# Reworking a Nanobody Interface Against Gp13

The target is Gp13, from Voetvirus.

Target sequence: MNYSSDFTYYLQDLSDADLADLYVQYIERRNTAWFSDIFWEANRRGLTLDELEGIHQQQFDPPCSLDS

Starting nanobody: QVQLVESGGGLVQAGDSLRLSCAASGRTSSDDVMGWFRQALGKEREFVAVIVLRNDQTYYTDSVKGRFTISRDNAKNTVYLQMNSLKPEDTAVYYCARARDYRRVVLDRPESYAYWGQGTQVTVSS

The structures and binding effects described here were all computed by models; none of them is an experimental finding.

## Q57N + R104Q + V105W + V106N

The first mutant changed one residue in the binder's second binding loop, CDR2, and three in its third, CDR3 (residues are counted sequentially along the chain). The result was a predicted loss, so the starting design remained the parent. Neither version was placed on the target with any confidence, so no contact can be compared. V106N put a polar amide where a greasy side chain had been, and V105W added a large aromatic ring. Losing the hydrophobic character of V106 may have contributed, but the four edits cannot be separated.

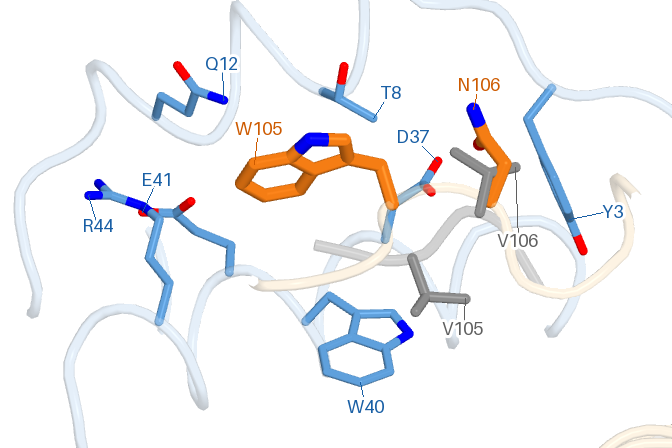
The old side chains (gray) and new ones (orange) at V105W and V106N, with target residues Y3, T8, Q12, D37, W40, E41 and R44 in blue. Throughout, dashed lines are the polar contacts of just the one model drawn; the description keeps to bonds found in a majority of the models.

## V105K + D108K + R109N

All three edits fell in CDR3. Predicted affinity decreased, and the parent was kept. V105K replaced a hydrophobic side chain with a charged one, D108K turned a negative charge positive, and R109N removed a positive charge. This loop already held several arginines, so further positive charge may have been unwelcome. That is only an inference, since the model gave no dependable position for the loop before or after.

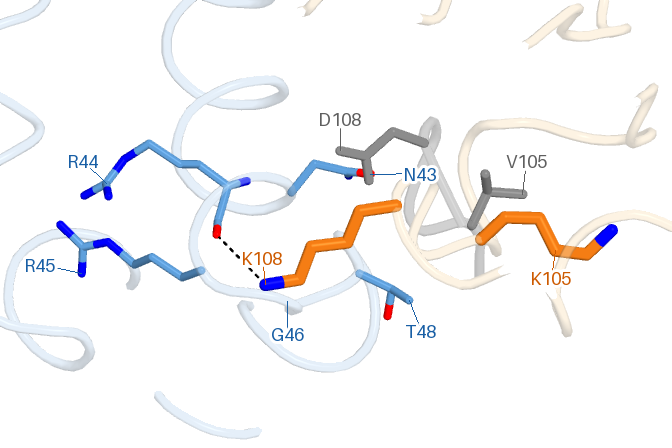
V105K and D108K in close-up, with target residues N43, R44, R45, G46 and T48.

## Y59M + R103K + D108N

Here one CDR2 edit joined two in CDR3. The combination was predicted to be damaging, and the parent went forward unchanged. Y59M gave up an aromatic ring and its hydroxyl for a flexible thioether chain. R103K kept the positive charge but lost the broad, flat head of arginine, while D108N removed a negative charge. With no reliable contacts in either version, the loss cannot be assigned to any one of them.

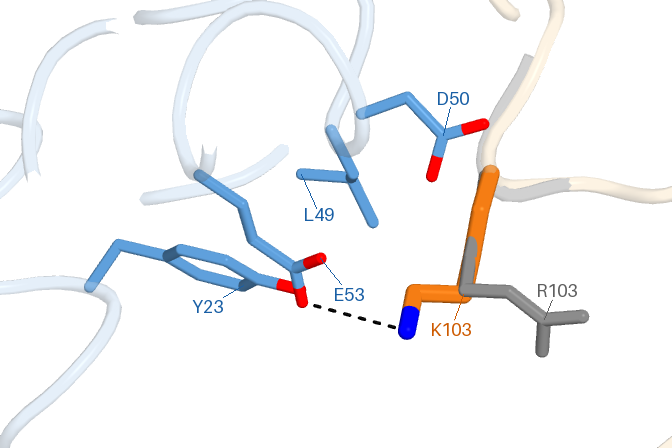
The R103K edit, shown with target residues Y23, L49, D50 and E53.

## Y59F + L107F + D108E

These were gentler substitutions: Y59F in CDR2 removed only a hydroxyl, L107F in CDR3 exchanged one hydrophobic side chain for a larger one, and D108E kept the negative charge on a longer arm. The set was predicted to be tolerated, with affinity about level with the parent, which was retained. Preserving the general character of each side chain may explain the small effect. Opposing effects could also have cancelled, and the uncertain placement leaves no way to tell.

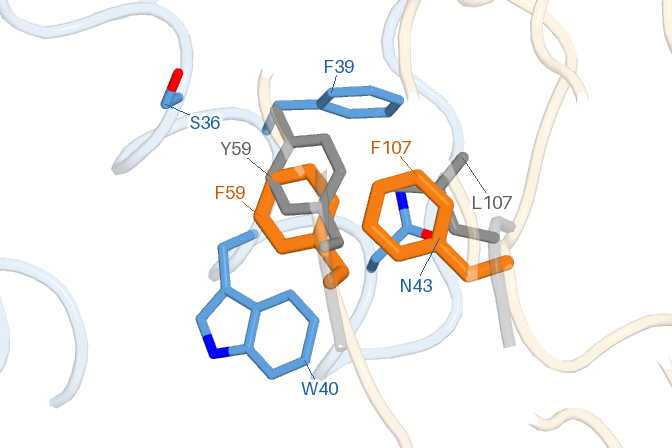
Y59F and L107F beside target residues S36, F39, W40 and N43.

## Q57L + R103F + L107I + R109D

Predicted affinity fell for this mutant, leaving the parent in place. In CDR2, Q57L exchanged a polar side chain for a greasy one. In CDR3, R103F removed a positive charge, R109D reversed another, and L107I merely reshaped a hydrophobic side chain. The shift in charge is the most drastic change and a possible cause, though no trustworthy contacts were available to test the idea.

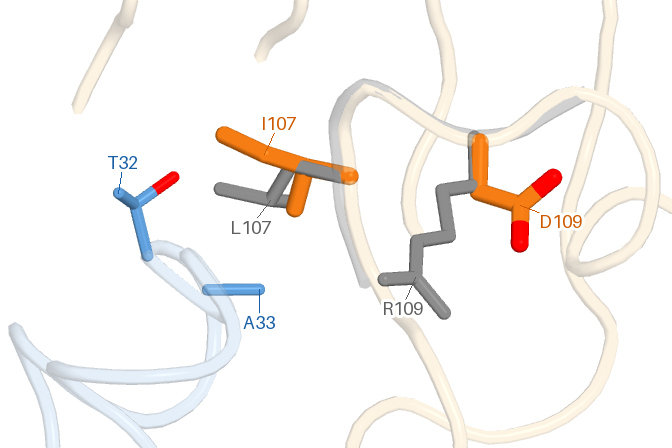
L107I and R109D in close-up, with target residues T32 and A33.

## Y102F + R104Y + V105I + R109M

Four CDR3 residues changed together, and the outcome was another predicted loss; the parent stood. Y102F and V105I were modest, one dropping a hydroxyl and the other adding a little hydrophobic bulk. R104Y and R109M were bolder, each replacing a positively charged side chain with an uncharged one. The missing charges may have mattered, but again neither model located the interface well enough to show what they had been doing.

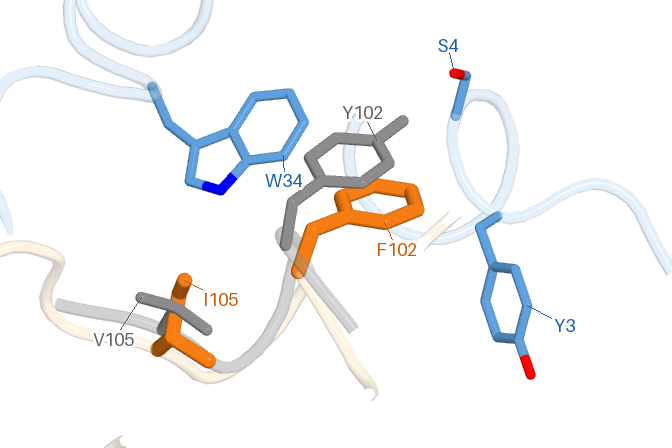
Y102F and V105I, drawn with target residues Y3, S4 and W34.

## Y59W + R103S + R109N

This mutant enlarged an aromatic residue in CDR2 and replaced two CDR3 arginines with short polar residues. It was predicted to be damaging, so the parent did not change. Tryptophan is bulkier than tyrosine and lacks its hydroxyl, while serine and asparagine cannot supply arginine's charge or reach. Any of these differences could have contributed; the poorly defined placement does not distinguish them.

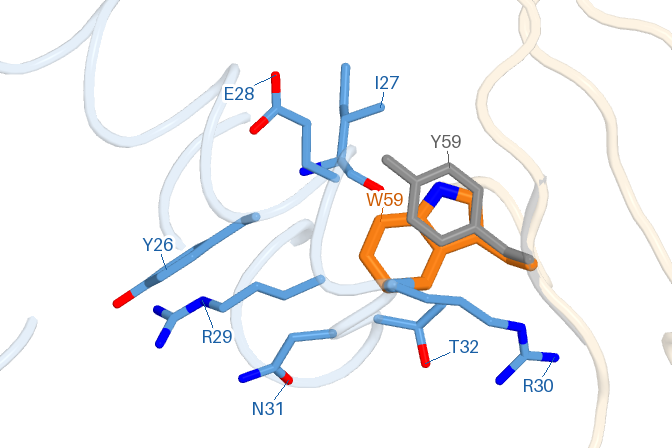
Y59W in close-up, with target residues Y26, I27, E28, R29, R30, N31 and T32.

## Q57R + Y59E + R104K + L107D

Two CDR2 edits and two CDR3 edits brought a predicted loss, and the parent was retained. Q57R added a positive charge and R104K conserved one. Y59E and L107D were harsher, putting negative charges in place of an aromatic and an aliphatic side chain. Burying such charges without partners is usually costly, which may be relevant here, but no confident contacts showed where these side chains lay.

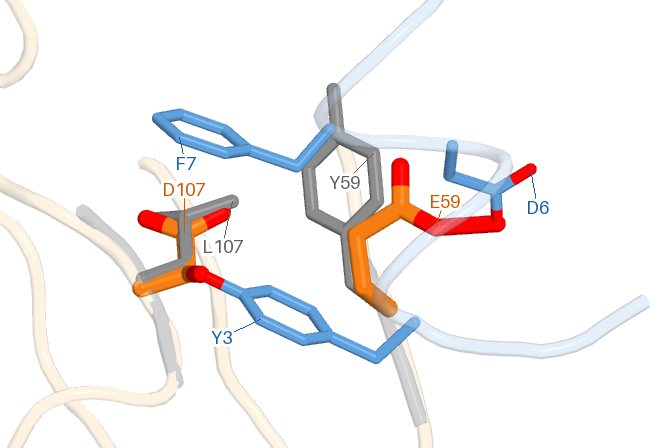
Y59E and L107D, with target residues Y3, D6 and F7.

## Q57K + V106I + L107Q + D108N

This combination gave a large predicted gain and became the new parent. The starting design had no dependable placement; the mutant had one with definable contacts. In CDR2, K57 lay against the target's S36. In CDR3, I106 packed among N43, G46, L47 and T48, while Q107 rested on F39, W40 and N43. Q107 also formed hydrogen bonds to N43 through both its backbone and its side chain, and N108 lay against W40. The hydrophobic I106 and the polar Q107 appear well matched to their neighbors, although the gain belongs to the set of four.

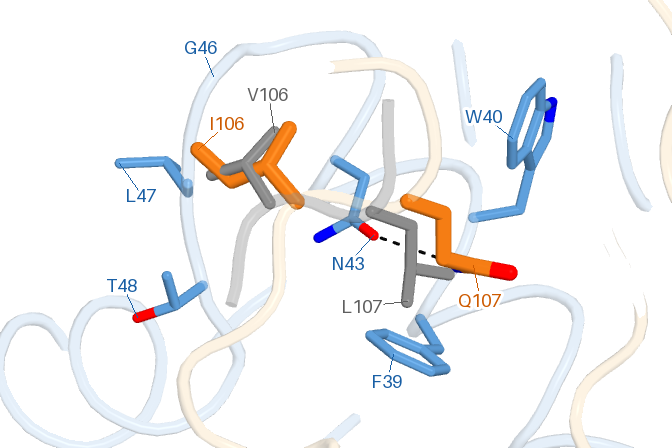
V106I and L107Q among target residues F39, W40, N43, G46, L47 and T48.

## Y102Q + N108D + R109Y

All three edits were in CDR3, and together they caused a large predicted loss; the parent carrying K57, I106, Q107 and N108 was kept. In that parent, Y102 packed against the target's F35, F39 and L49, N108 lay on W40, and R109 made only slight contact with G46. The mutant had no reliable placement, so none of these contacts could be confirmed in it. Polar glutamine is a poorer match than tyrosine for a hydrophobic pocket, a plausible but unisolated cause.

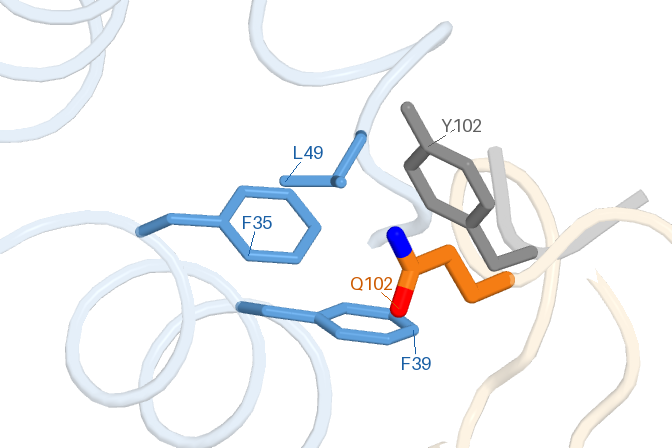
Y102Q superimposed on the earlier pose, with target residues F35, F39 and L49.

## Y102H + R103N + I106T + R109K

Predicted affinity fell sharply with these four CDR3 edits, and the parent was unchanged. It had Y102 against F35, F39 and L49, and I106 among N43, G46, L47 and T48. R103 hydrogen-bonded to Y23 and made backbone-to-backbone hydrogen bonds with L49 and D50; R109 again made only slight contact with G46. No confident placement survived the edits. The more polar H102 and T106 may have weakened two hydrophobic contacts at once, but R103N changed in the same step.

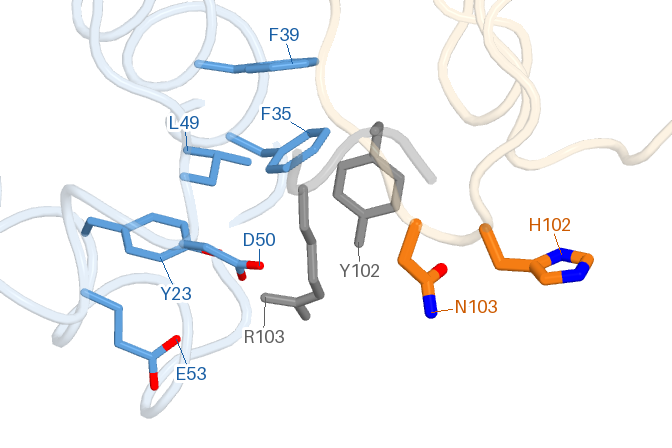
Y102H and R103N superimposed on the earlier pose, with target residues Y23, F35, F39, L49, D50 and E53.

## V52A + R104A + I106W

One CDR2 edit and two in CDR3 produced a large predicted loss, so the parent was not replaced. Its V52 had packed on the target's F39, R104 had formed a salt bridge with D50, and I106 had filled the site around N43, G46, L47 and T48. The mutant's placement was too uncertain to show replacement contacts. Alanine has no charge with which to keep the D50 salt bridge, one likely contributor, though the smaller A52 and much larger W106 were tested alongside it.

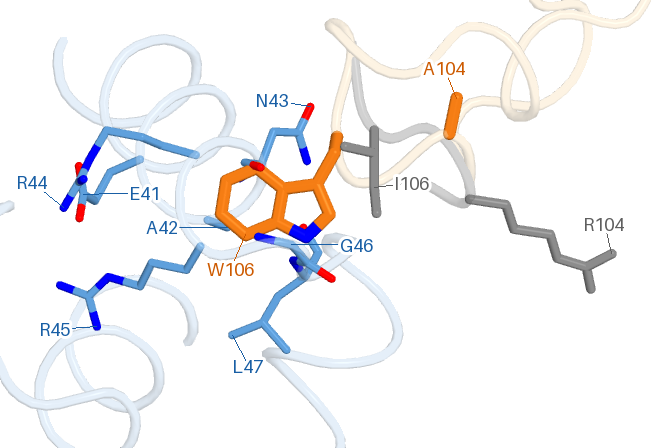
R104A and I106W superimposed on the earlier pose, with target residues E41, A42, N43, R44, R45, G46 and L47.

## R54I + Y102I + V105T

With one edit in CDR2 and two in CDR3, this mutant showed a large predicted gain and became the parent. R54 had only grazed F35; I54 packed on the target's R30 and N31. I102 kept Y102's contacts with F35, F39 and L49, and T105 kept the backbone hydrogen bond to N43. Nearby, V50 gained packing on W40, and N55 packed on N31 while its side chain bonded to the backbone of T32. V52 lost its contact with F39. Removing R54's positive charge may suit a surface that includes R30, but the three edits share the credit.

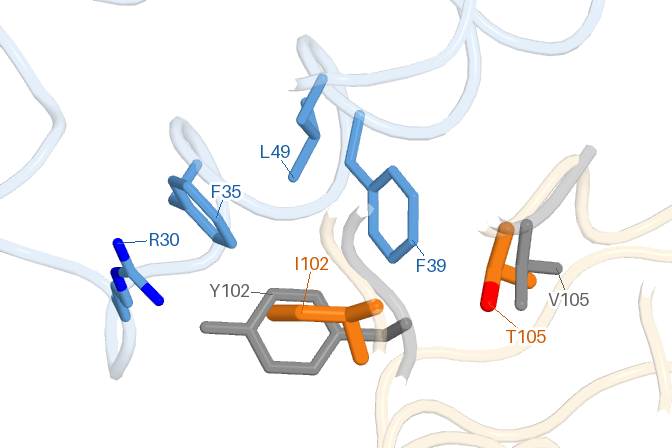
Y102I and V105T in close-up, with target residues R30, F35, F39 and L49.

## V33T + I102L + I106F

This trio, one edit in CDR1 and two in CDR3, brought a large predicted loss, and the I54, I102 and T105 parent was retained. T33 had a weaker contact with F39 than V33. L102 still met F35 and F39 but lost L49, whereas F106 kept all four of I106's neighbors. V50 no longer packed on W40, and I54 shifted from R30 and N31 to T32 and F35. R103 even gained a backbone hydrogen bond to T48. The weaker hydrophobic packing may have contributed, but these changes do not fully explain so large a drop.

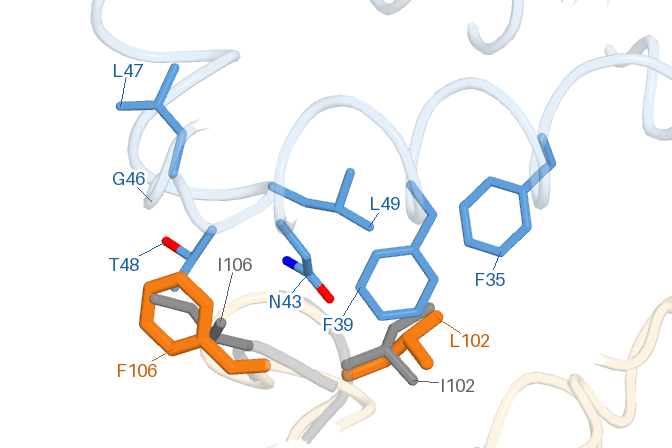
I102L and I106F among target residues F35, F39, N43, G46, L47, T48 and L49.

## V33I + Y59S + I102P + R103K

Across all three binding loops, these edits were predicted to be strongly damaging; the parent held. Its Y59 packed on S36 and W40, and its side chain hydrogen-bonded to D37 and to the backbones of S36 and D37. R103 formed salt bridges with D50 and E53 and a hydrogen bond to Y23, despite lying near the like-charged R30. V33 packed on F39, and I102 on F35, F39 and L49. None of this was recovered with confidence. Serine lacks tyrosine's ring and reach, a likely handicap, but the other edits prevent a firm assignment.

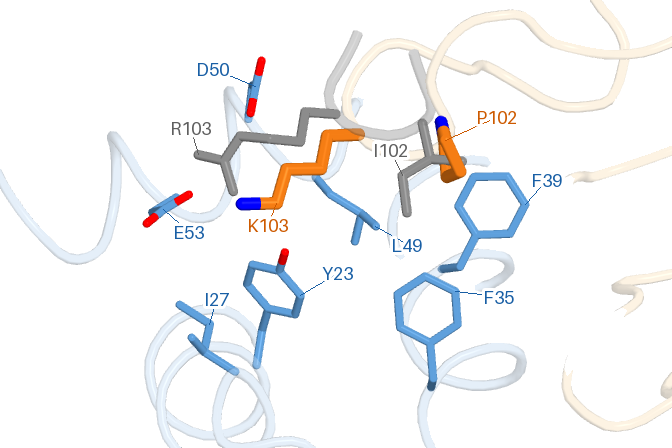
I102P and R103K, with target residues Y23, I27, F35, F39, L49, D50 and E53.

## I102M + R103V + Q107Y

Predicted affinity dropped heavily with these three CDR3 edits, and the parent stayed. M102 retained contact with F35, F39 and L49. V103 kept the backbone bonds to L49 and D50 and packed on L49, but lost the hydrogen bond to Y23 and the salt bridges to D50 and E53. Y107 kept its packing and backbone bond to N43 without the side-chain bond. F47 and V50 also lost W40, although V52 regained F39. Uncharged valine cannot replace arginine's salt bridges, a probable part of the loss.

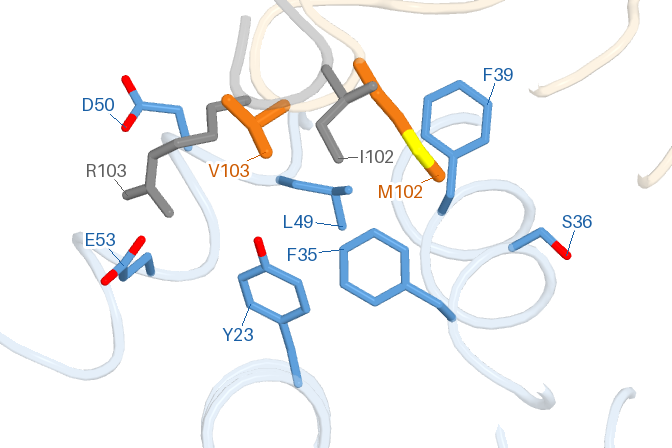
I102M and R103V, with target residues Y23, F35, S36, F39, L49, D50 and E53.

## N55Y + R103N + N108G + P110G

This set gave a predicted loss, and the parent was kept. Y55 packed on T32, F35 and S36 but gave up N55's hydrogen bonds to S36 and the T32 backbone. N103 preserved only R103's backbone bonds to L49 and D50. G108 lost N108's contact with W40, while position 110 had no lasting target contact before or after. I54 also left R30 and N31, and K57 lost its hydrogen bond to Y3. The missing charge at 103 is one plausible cost among several.

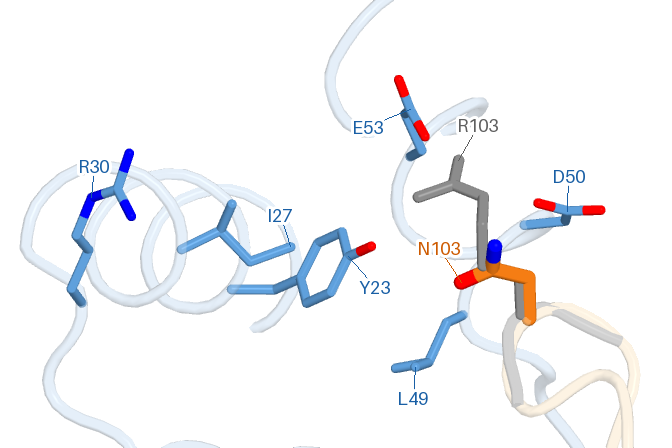
R103N in close-up, with target residues Y23, I27, R30, L49, D50 and E53.

## I54L + I102V + R104T + T105H

One CDR2 edit and three CDR3 edits led to a large predicted loss, so the parent was not displaced. In it, I54 packed on R30 and N31, I102 on F35, F39 and L49, R104 paired with D50, and T105's backbone bonded to N43. The mutant had no confident placement. Threonine cannot maintain the charged pairing with D50, which may have contributed; the effects of the other three edits remain unresolved.

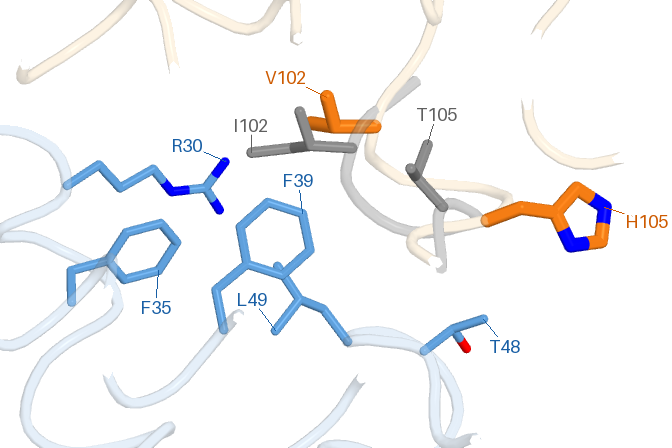
I102V and T105H superimposed on the earlier pose, with target residues R30, F35, F39, T48 and L49.

## The best design

The best prediction was the R54I + Y102I + V105T mutant, built on Q57K + V106I + L107Q + D108N. Its predicted affinity was far above the starting design's, with moderate confidence in the interface.

Final nanobody: QVQLVESGGGLVQAGDSLRLSCAASGRTSSDDVMGWFRQALGKEREFVAVIVLINDKTYYTDSVKGRFTISRDNAKNTVYLQMNSLKPEDTAVYYCARARDIRRTIQNRPESYAYWGQGTQVTVSS

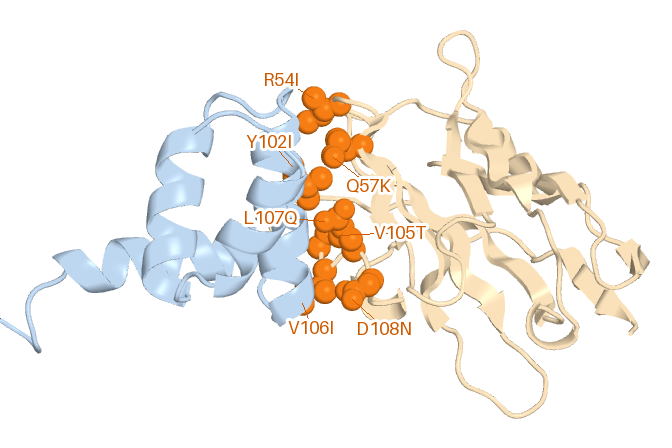
The complete final complex, with the target in pale blue, the binder in pale orange and side chains changed from the start as orange spheres.

## What this target wants from a binder

The predictions favor a hydrophobic CDR3 core flanked by specific polar and charged contacts. I102 faces F35, F39 and L49, while I106 sits among N43, G46, L47 and T48. Tyrosine also served at 102 in an earlier parent, but polar replacements at either position appeared only in losing sets. Keeping the contacts was not enough: M102 and F106 did so in mutants that still lost.

Arginine is favored at 103 and 104, where it can pair with acidic D50, and at 103 also with E53. Every replacement tried at these positions came in a losing set, including lysine. Q107 suits N43, with its side chain and backbone both bonding there, and N108 adds contact with W40.

In CDR2, the predictions favor I54 beside R30 and N31, N55 for its polar bonds, and K57, which can pair with D37. Y59 combines packing on W40 with hydrogen bonds around S36 and D37; its phenylalanine version was tolerated only in a mutant without a reliable placement. V33 and V50 supply smaller hydrophobic contacts.

The edits to avoid are those that strip charge from 103 or 104, or put polar groups into the hydrophobic core. Because every mutant combined several edits, these remain predicted preferences, not isolated effects.